# Side-chain replacements in a minibinder against a DinB family protein

The target was a DinB family protein from Bacteroidota.

Target sequence: MTQHFKYLRTIRANLLKASDNLSLEELNKIPQGFNNNMIWNLGHIVSTYNNLIYKLSGLPGHVDPSFVQRYQKGSAPDPKTPVGQADVDYIKNSITQFVDLTEDDYESGAFDSFKEYQTSFGVILQSVEDAIIFNNVHEGLHLGYTMALKKAVRA

Starting binder sequence: VDLEAFEELLKEYGPEFIEVFKGDPELRRAFASAKSPFSPEFPAAYRALYRKYRARRRRRRRRQ

Co-folded model of the target and the binder:
């Protein structure tokens, strides 16, 4: 599993790099042809990570359920309530802090049960190992999406 | 924030997590006084709740 945690750290470093030069306004901008924005994608990978790894393992997530609802699959940014700097900082800190925590939890045997889950991709997750591996695929997909968003925001 | 609605959502995180929330009047006041789940004080309160849960779980594992 060590390589999968190494990949996740690399993906998250690149997600943060993609967002580092964007202003608060740019982070909230929904470019033409898109249905969401940069900050929503960062929140979404945090929300999905929380659910696939911790919630499906019967463990409390590192973000609260209301955060999950705000950024879950099928949600979208509300133009009336743009994300503020404090929330941006919270999301970025969540991205940087929790991979080490998860690797420690994995190595210490904290993931002792898992609820089988069929993803919308058609992949069935039967273990926390499956969830960690699939989460890397999902976060990598969003990395590619954020690169396109960044180009569209700066166009 | 509606503590009853929030507590219902927390059931997904298991009974030990709820016990930590219910047993801490200071945490309950922090959540109750938050204007909305999207106000900065709400996720800060959640992080405090999460840290208390982790500390309790670490003590339990040390005793085993």
């Amino acid at each position: 599993m060590t390589q999968h945690f190494k990949y996740l750290r690399t993906i998250r470093a690149n997600l943060l790099k993609a967002s580092d030069n964007l202003s608060l306004e740019e982070l909230n901008k929904i470019p033409q042809g898109f249905n969401n924005n940069m900050i929503w994608n960062l929140g979404h990978i945090v929300s999905t990570y929380n659910n696939l790894i911790y919630k499906l393992s019967g463990l409390p997530g590192h973000v609260d359920p209301s955060f999950v609802q705000r950024y879950q699959k099928g949600s979208a940014p509300d133009p009336k309530t743009p994300v503020g700097q404090a929330d941006v900082d919270y999301i970025k800190n969540s991205i940087t802090q929790f991979v080490d925590l998860t690797e420690d939890d994995y190595e210490s045997g904290a993931f002792d049960s898992f609820k089988e889950y069929q993803t919308s991709f058609g992949v069935i997750l039967q273990s926390v190992e499956d969830a960690i591996i699939f989460n890397n695929v999902h976060e990598g997909l969003h990395l590619g999406y954020t690169m396109a968003l960044k180009k569209a925001v700066r166009a | 924030v509606d503590l009853e609605a929030f507590e219902e959502l927390l059931k997904e995180y298991g009974p030990e997590f709820i016990e930590v929330f219910k047993g801490d009047p200071e945490l309950r006041r922090a959540f109750a006084s938050a204007k909305s789940p999207f106000s900065p004080e709400f996720p800060a309160a959640y992080r405090a709740l999460y840290r208390k849960y982790r500390a309790r779980r670490r003590r339990r594992r040390r005793r085993q």

All structures and outcomes described here were computed, with the effect of each change judged from a modelled interface rather than measured.

## 1. Leu9Asp + Phe38Ser

Binder Leu9, in the first helix, rested against target Pro65, while Phe38, in a loop, lay against target Arg70. Replacing both was predicted to improve binding, and this candidate became the running best.

Ser38 formed a hydrogen bond with target Asp87, whereas Asp9 only grazed Pro65. Binder Arg54 and Arg61 also gained polar contacts with target Asp104 and the Gly109 backbone, respectively. A small hydroxyl side chain may suit the acidic surface near the loop, although neither replacement was tested alone.

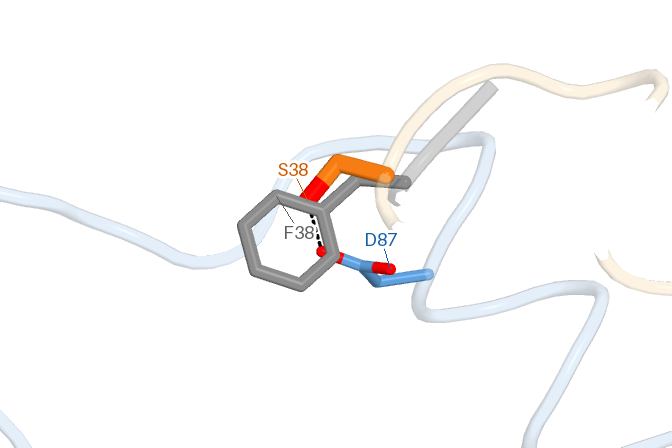
Phe38Ser near target Asp87, with the old binder laid onto the new pose, the old side chain in gray, the new one in orange and target residues in blue. Only one of the repeated predictions is pictured each time, with dashes for its possible hydrogen bonds; the text goes by what most predictions agree on, which may be fewer bonds.

## 2. Arg47Val

Binder Arg47, in the fourth helix, was hydrogen-bonded to target Gln97. Valine at this position was expected to reduce affinity and was not kept.

Val47 touched target Leu101, but its short, nonpolar side chain could not supply the hydrogen bond. Arginine's reach and polar tip were probably worth more than the new hydrophobic contact.

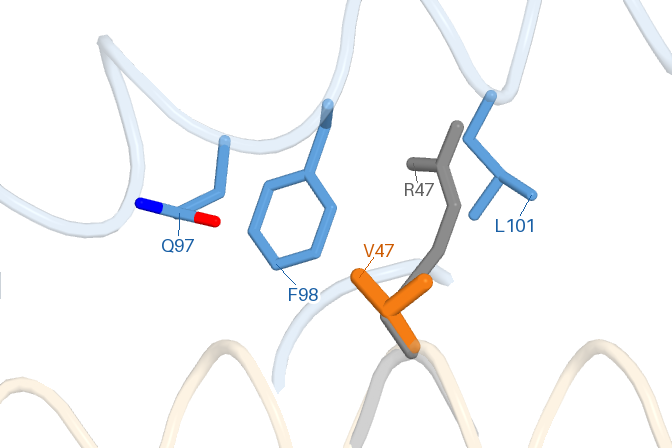
Arg47Val beside target Gln97, Phe98 and Leu101, with the old binder laid onto the new pose.

## 3. Leu10Ser + Arg57Glu

Both original residues made only glancing contacts, binder Leu10 with target Pro65 and binder Arg57 with target Leu59 and Ala110. The candidate ranked lower than the running best.

Neither new side chain stayed in touch with the target, and binder Tyr13 lost its hydrogen bond to target Asn50. Glutamate may have been unwelcome near the target's acidic residues, or serine may have loosened the first helix.

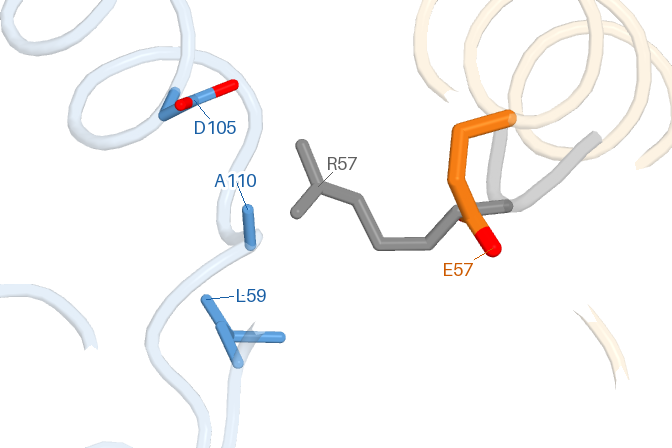
Arg57Glu with target Leu59, Asp105 and Ala110.

## 4. Asp9Asn + Phe17Trp

Binder Asp9 brushed target Pro65, and Phe17, in the second helix, sat against target Pro60. Together, the replacements were predicted to be strongly deleterious.

The binder could no longer be placed reliably, so there were no new contacts to interpret. Tryptophan's larger ring system might have crowded the space near Pro60, but a contribution from Asn9 could not be excluded.

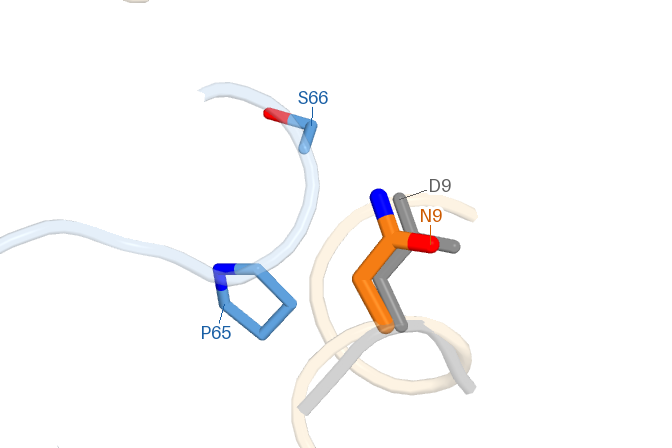
Asp9Asn near target Pro65 and Ser66.

## 5. Phe17Leu + Arg61His

Binder Phe17 contacted target Pro60, while binder Arg61, near the end of the fourth helix, bonded to the target's Gly109 backbone and formed a salt bridge with its Asp112. The pair was predicted to be neutral, leaving the running best unchanged.

Leu17 preserved the Pro60 contact, but His61 disengaged and binder Tyr13 lost its hydrogen bonds. New bonds from binder Arg47 to target Tyr90 and the His62 backbone may have compensated.

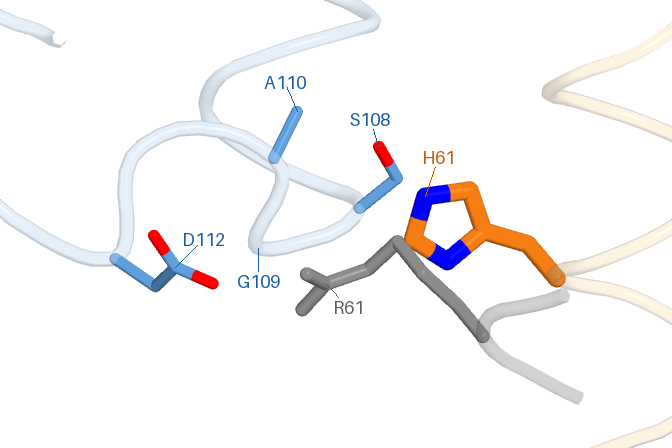
Arg61His with target Ser108, Gly109, Ala110 and Asp112.

## 6. Tyr53Phe + Arg58Ile

In the binder's fourth helix, Tyr53 leaned on target Pro60 and Arg58 lightly touched target Asp104. This combination was computed to be unfavorable and was set aside.

Phe53 still met Pro60, whereas Ile58 made no lasting contact, and binder Arg54 lost its salt bridge to Asp104. Putting a hydrophobic side chain near this acidic patch was a plausible cost, though the two effects were not separated.

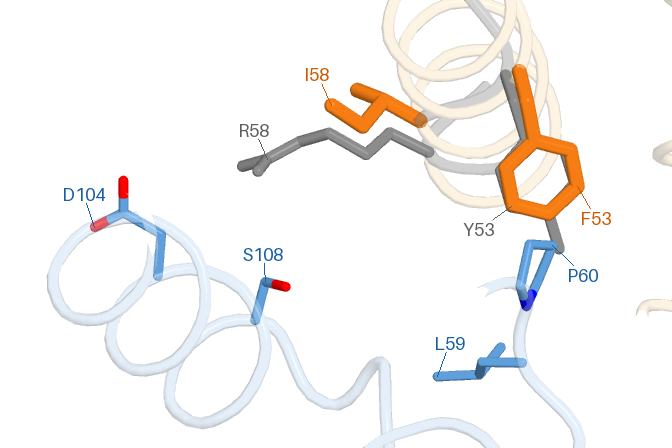
Tyr53Phe + Arg58Ile with target Leu59, Pro60, Asp104 and Ser108.

## 7. Leu10Glu

Binder Leu10 had only a marginal contact with target Pro65. Changing it to glutamate was predicted to impair binding severely.

No dependable arrangement of the complex emerged. So faint a contact did not explain so large an effect. Leucine may instead have supported the binder's own hydrophobic packing, a job that neither glutamate nor the earlier serine would do well.

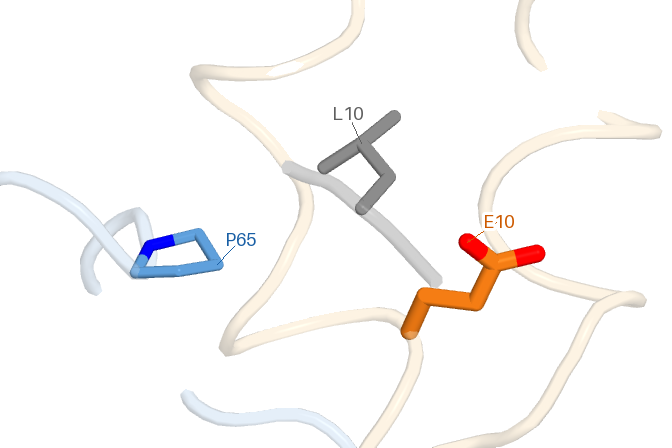
Leu10Glu near target Pro65, with the variant laid onto the earlier design's pose.

## 8. Glu12Asn + Arg54Glu

Both positions formed salt bridges, binder Glu12 with target Lys55 and binder Arg54 with target Asp104 and Asp105. The candidate ranked far lower.

Asn12 lost touch with the target, and Glu54 put a negative charge beside Asp105. Binder Tyr13 also gave up its hydrogen bonds. Removing attraction at one site while introducing repulsion at another probably accounted for the decline.

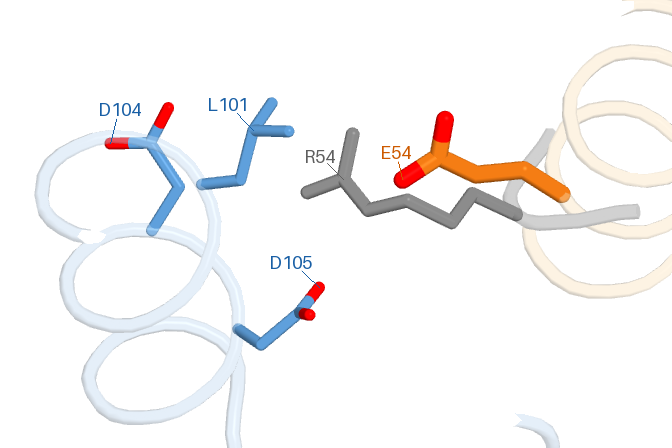
Arg54Glu with target Leu101, Asp104 and Asp105.

## 9. Leu10Asp + Phe17Met

Binder Leu10 skimmed target Pro65, and binder Phe17 rested on target Pro60. Reduced affinity was expected from this pair, which was not retained.

Met17 still reached Pro60, but Asp10 had no persistent partner. The binder moved on the target, and its Tyr13 lost contact with target Asn50, Pro60 and Gly61. This fitted a need for a hydrophobic residue at position 10, although methionine may have contributed.

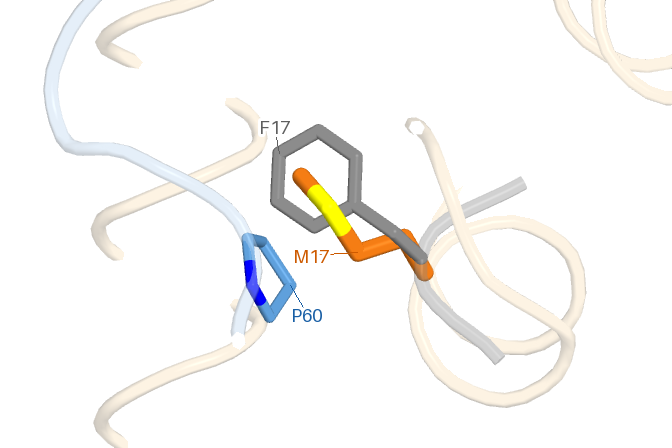
Phe17Met beside target Pro60.

## 10. Tyr13Phe + Phe42Trp

Binder Tyr13, in the first helix, hydrogen-bonded to target Asn50 and the Val63 backbone while nestling against Pro60, Gly61, Asp64 and Pro65. Binder Phe42, in the fourth helix, lay against target Asp64. The replacements were predicted to be deleterious.

Phe13 retained only Pro60, while Trp42 stayed against Asp64. The binder settled into a different position, and its Glu12 lost the salt bridge to target Lys55. The missing tyrosine hydroxyl may have helped hold the ring in place, though added bulk at position 42 could also have mattered.

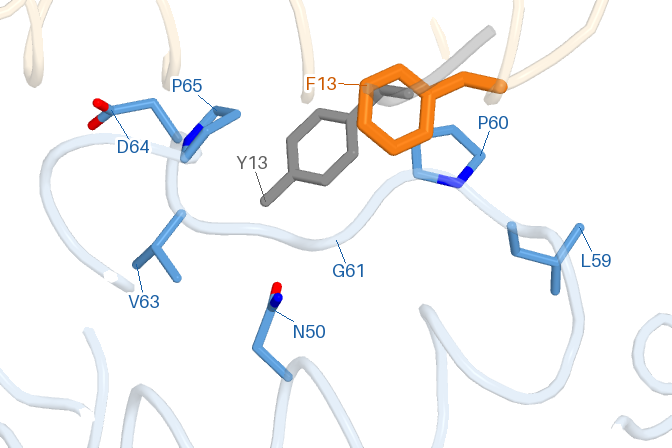
Tyr13Phe with target Asn50, Pro60, Val63, Asp64, Pro65 and neighboring residues.

## 11. Tyr50Phe + Tyr53Met

These binder tyrosines sat about a turn apart in the fourth helix, Tyr50 against target Gly61 and His62, and Tyr53 against target Pro60. The change was computed to be highly unfavorable.

The prediction failed to settle on a trustworthy complex. Position 50 had lost a hydroxyl and position 53 an aromatic ring, either of which might have weakened the fit against this target loop.

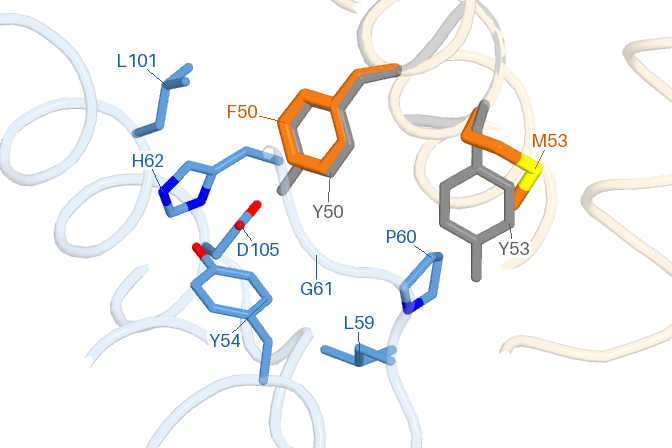
Tyr50Phe + Tyr53Met near target Tyr54, Pro60, Gly61, His62 and Asp105, with the variant laid onto the earlier design's pose.

## 12. Tyr50Met + Arg61Lys

Binder Tyr50 contacted target Gly61 and His62, while binder Arg61 engaged the target's Gly109 backbone and Asp112. This candidate was expected to reduce affinity sharply.

Again, the binder's placement was too uncertain to interpret. Lysine preserved the positive charge, and histidine there had been tolerated in candidate 5, so the loss of Tyr50 was the likelier cause. Neither phenylalanine nor methionine could offer its combination of ring and hydroxyl.

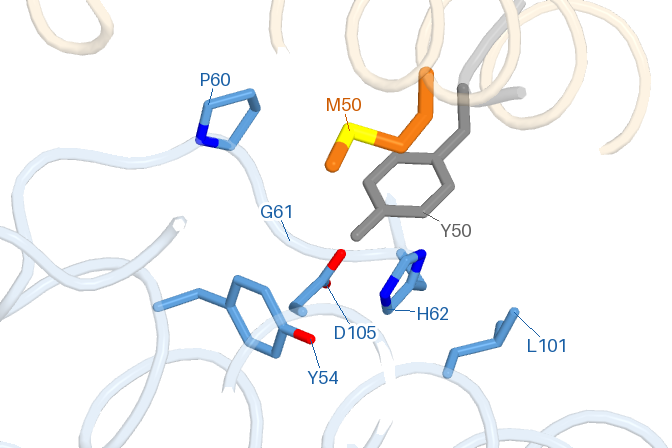
Tyr50Met with target Tyr54, Pro60, Gly61, His62, Leu101 and Asp105.

## 13. Tyr53Ser + Arg54Val

Binder Tyr53 covered target Pro60, and its neighbor Arg54 paired with target Asp104 and Asp105. Binding was predicted to be greatly impaired.

Ser53 made no sustained contact, Val54 touched target Ala110 instead of the aspartates, and the binder shifted. The shorter side chains probably sacrificed both hydrophobic packing and charge pairing.

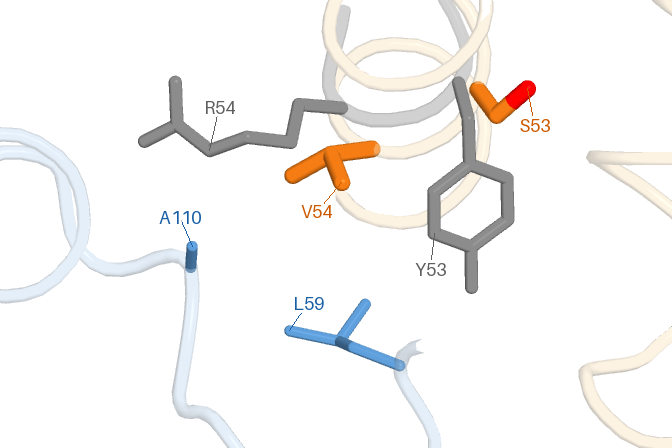
Tyr53Ser + Arg54Val near target Leu59 and Ala110, with the old binder laid onto the new pose.

## 14. Pro37Arg

Binder Pro37, in the loop beside Ser38, made only fleeting contact with target Ser66, Arg70 and Asp87. Arginine here was expected to enhance affinity, and it was carried forward into the new running best.

Arg37 formed a salt bridge with target Asp64, and neighboring Ser38 gained contact with target Ala86. The long, positive side chain apparently reached a charge that proline could not use. It may also have eased repulsion from binder Asp9, which now lay near Asp64.

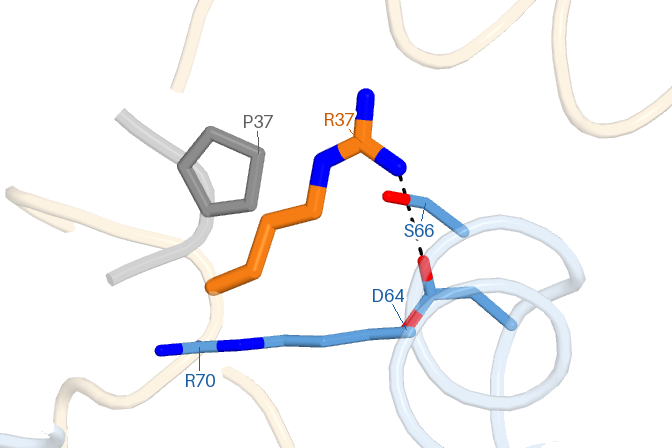
Pro37Arg with target Asp64, Ser66 and Arg70.

## 15. Pro43Met + Tyr53Phe

Binder Pro43, early in the fourth helix, touched target Tyr90, while binder Tyr53 lay against target Pro60. The pair was predicted to be beneficial, and both replacements joined the running best.

Met43 contacted target Asn93 as well as Tyr90, and Phe53 spanned target Leu59 and Pro60. Binder Phe42 also reached Tyr90, and binder Phe6 met target Asp64. Broader packing probably helped. Tyr53Phe had also appeared in the lower-ranking candidate 6, so its partner seemed to matter, but neither replacement was isolated.

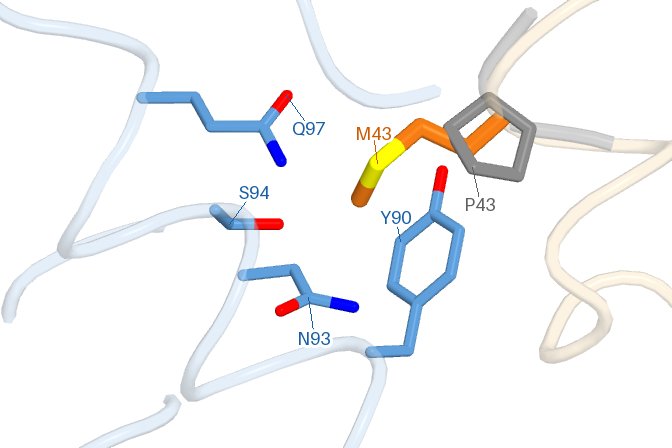
Pro43Met with target Tyr90, Asn93, Ser94 and Gln97.

## 16. Glu12Arg + Phe53Leu

Binder Glu12 formed a salt bridge with target Lys55 and touched target Pro65, while binder Phe53 lay across target Leu59 and Pro60. The candidate ranked much lower and was discarded.

Arg12 found no stable partner, Leu53 kept only Pro60, and binder Tyr13 lost its bond to target Asn50. Like asparagine earlier, arginine could not pair with Lys55, and leucine probably covered the hydrophobic patch less fully than a ring.

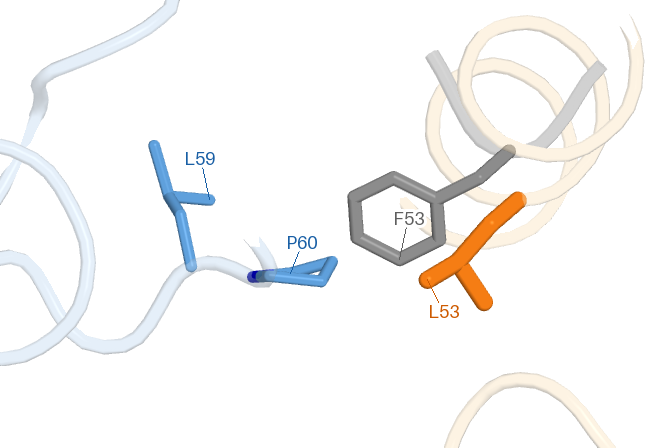
Phe53Leu beside target Leu59 and Pro60.

## 17. Arg58Tyr

In the running best, binder Arg58 donated a hydrogen bond to target Ser108. Tyrosine was expected to leave affinity about the same and was not adopted.

Tyr58 had no regular contact with the target, suggesting that the Ser108 bond contributed little. That made the decline in candidate 6 harder to attribute simply to losing this arginine.

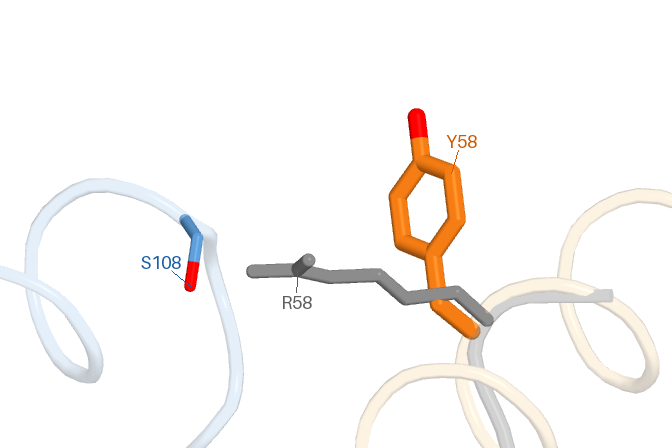
Arg58Tyr beside target Ser108.

## What the predictions favor for this target

The best design was candidate 15, carrying Leu9Asp + Pro37Arg + Phe38Ser + Pro43Met + Tyr53Phe. It ranked far higher than the starting binder, and its interface was predicted with confidence.

Final binder sequence: VDLEAFEEDLKEYGPEFIEVFKGDPELRRAFASAKSRSSPEFMAAYRALYRKFRARRRRRRRRQ

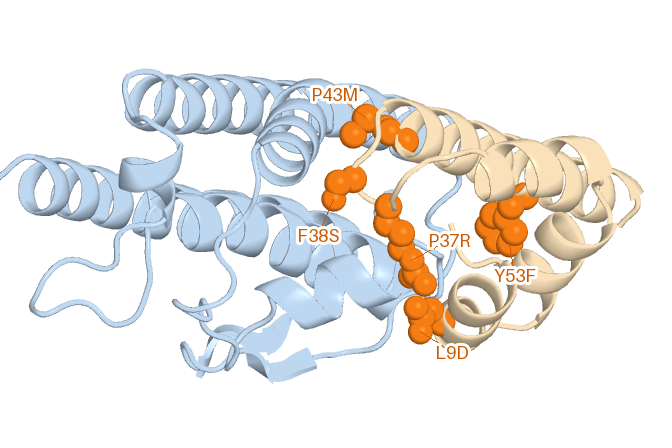
The final complex, with the target in pale blue, the binder in pale orange and side chains that differ from the start as orange spheres.

The predictions favored aromatic side chains around the target's Leu59 to Pro65 stretch. Binder Tyr13 and Tyr50 combined packing with hydrogen bonds, finally to target Asn50 and the Val63 backbone, and to Asp105, respectively. Binder Tyr46 bonded to the same stretch of backbone but was never varied. Position 53 did best with a ring against Leu59 and Pro60, while position 17 appeared to accept phenylalanine or leucine. Much of this evidence came from paired replacements.

Around that center, the predictions favored complementary charges: binder Glu12 facing target Lys55, Arg37 facing Asp64, and Arg54 facing Asp105. They also favored the long, polar binder Arg47 reaching target Gln97. Binder Ser38 by target Asp87 and Met43 by target Tyr90 and Asn93 each belonged to a favorable pair. The arginines at binder positions 58 and 61 seemed more dispensable.

On this evidence, the changes to avoid were polar or acidic replacements for binder Leu10, loss of either tyrosine at 13 or 50, nonaromatic residues at 53, valine at 47, and removal or reversal of the charges at 12 and 54.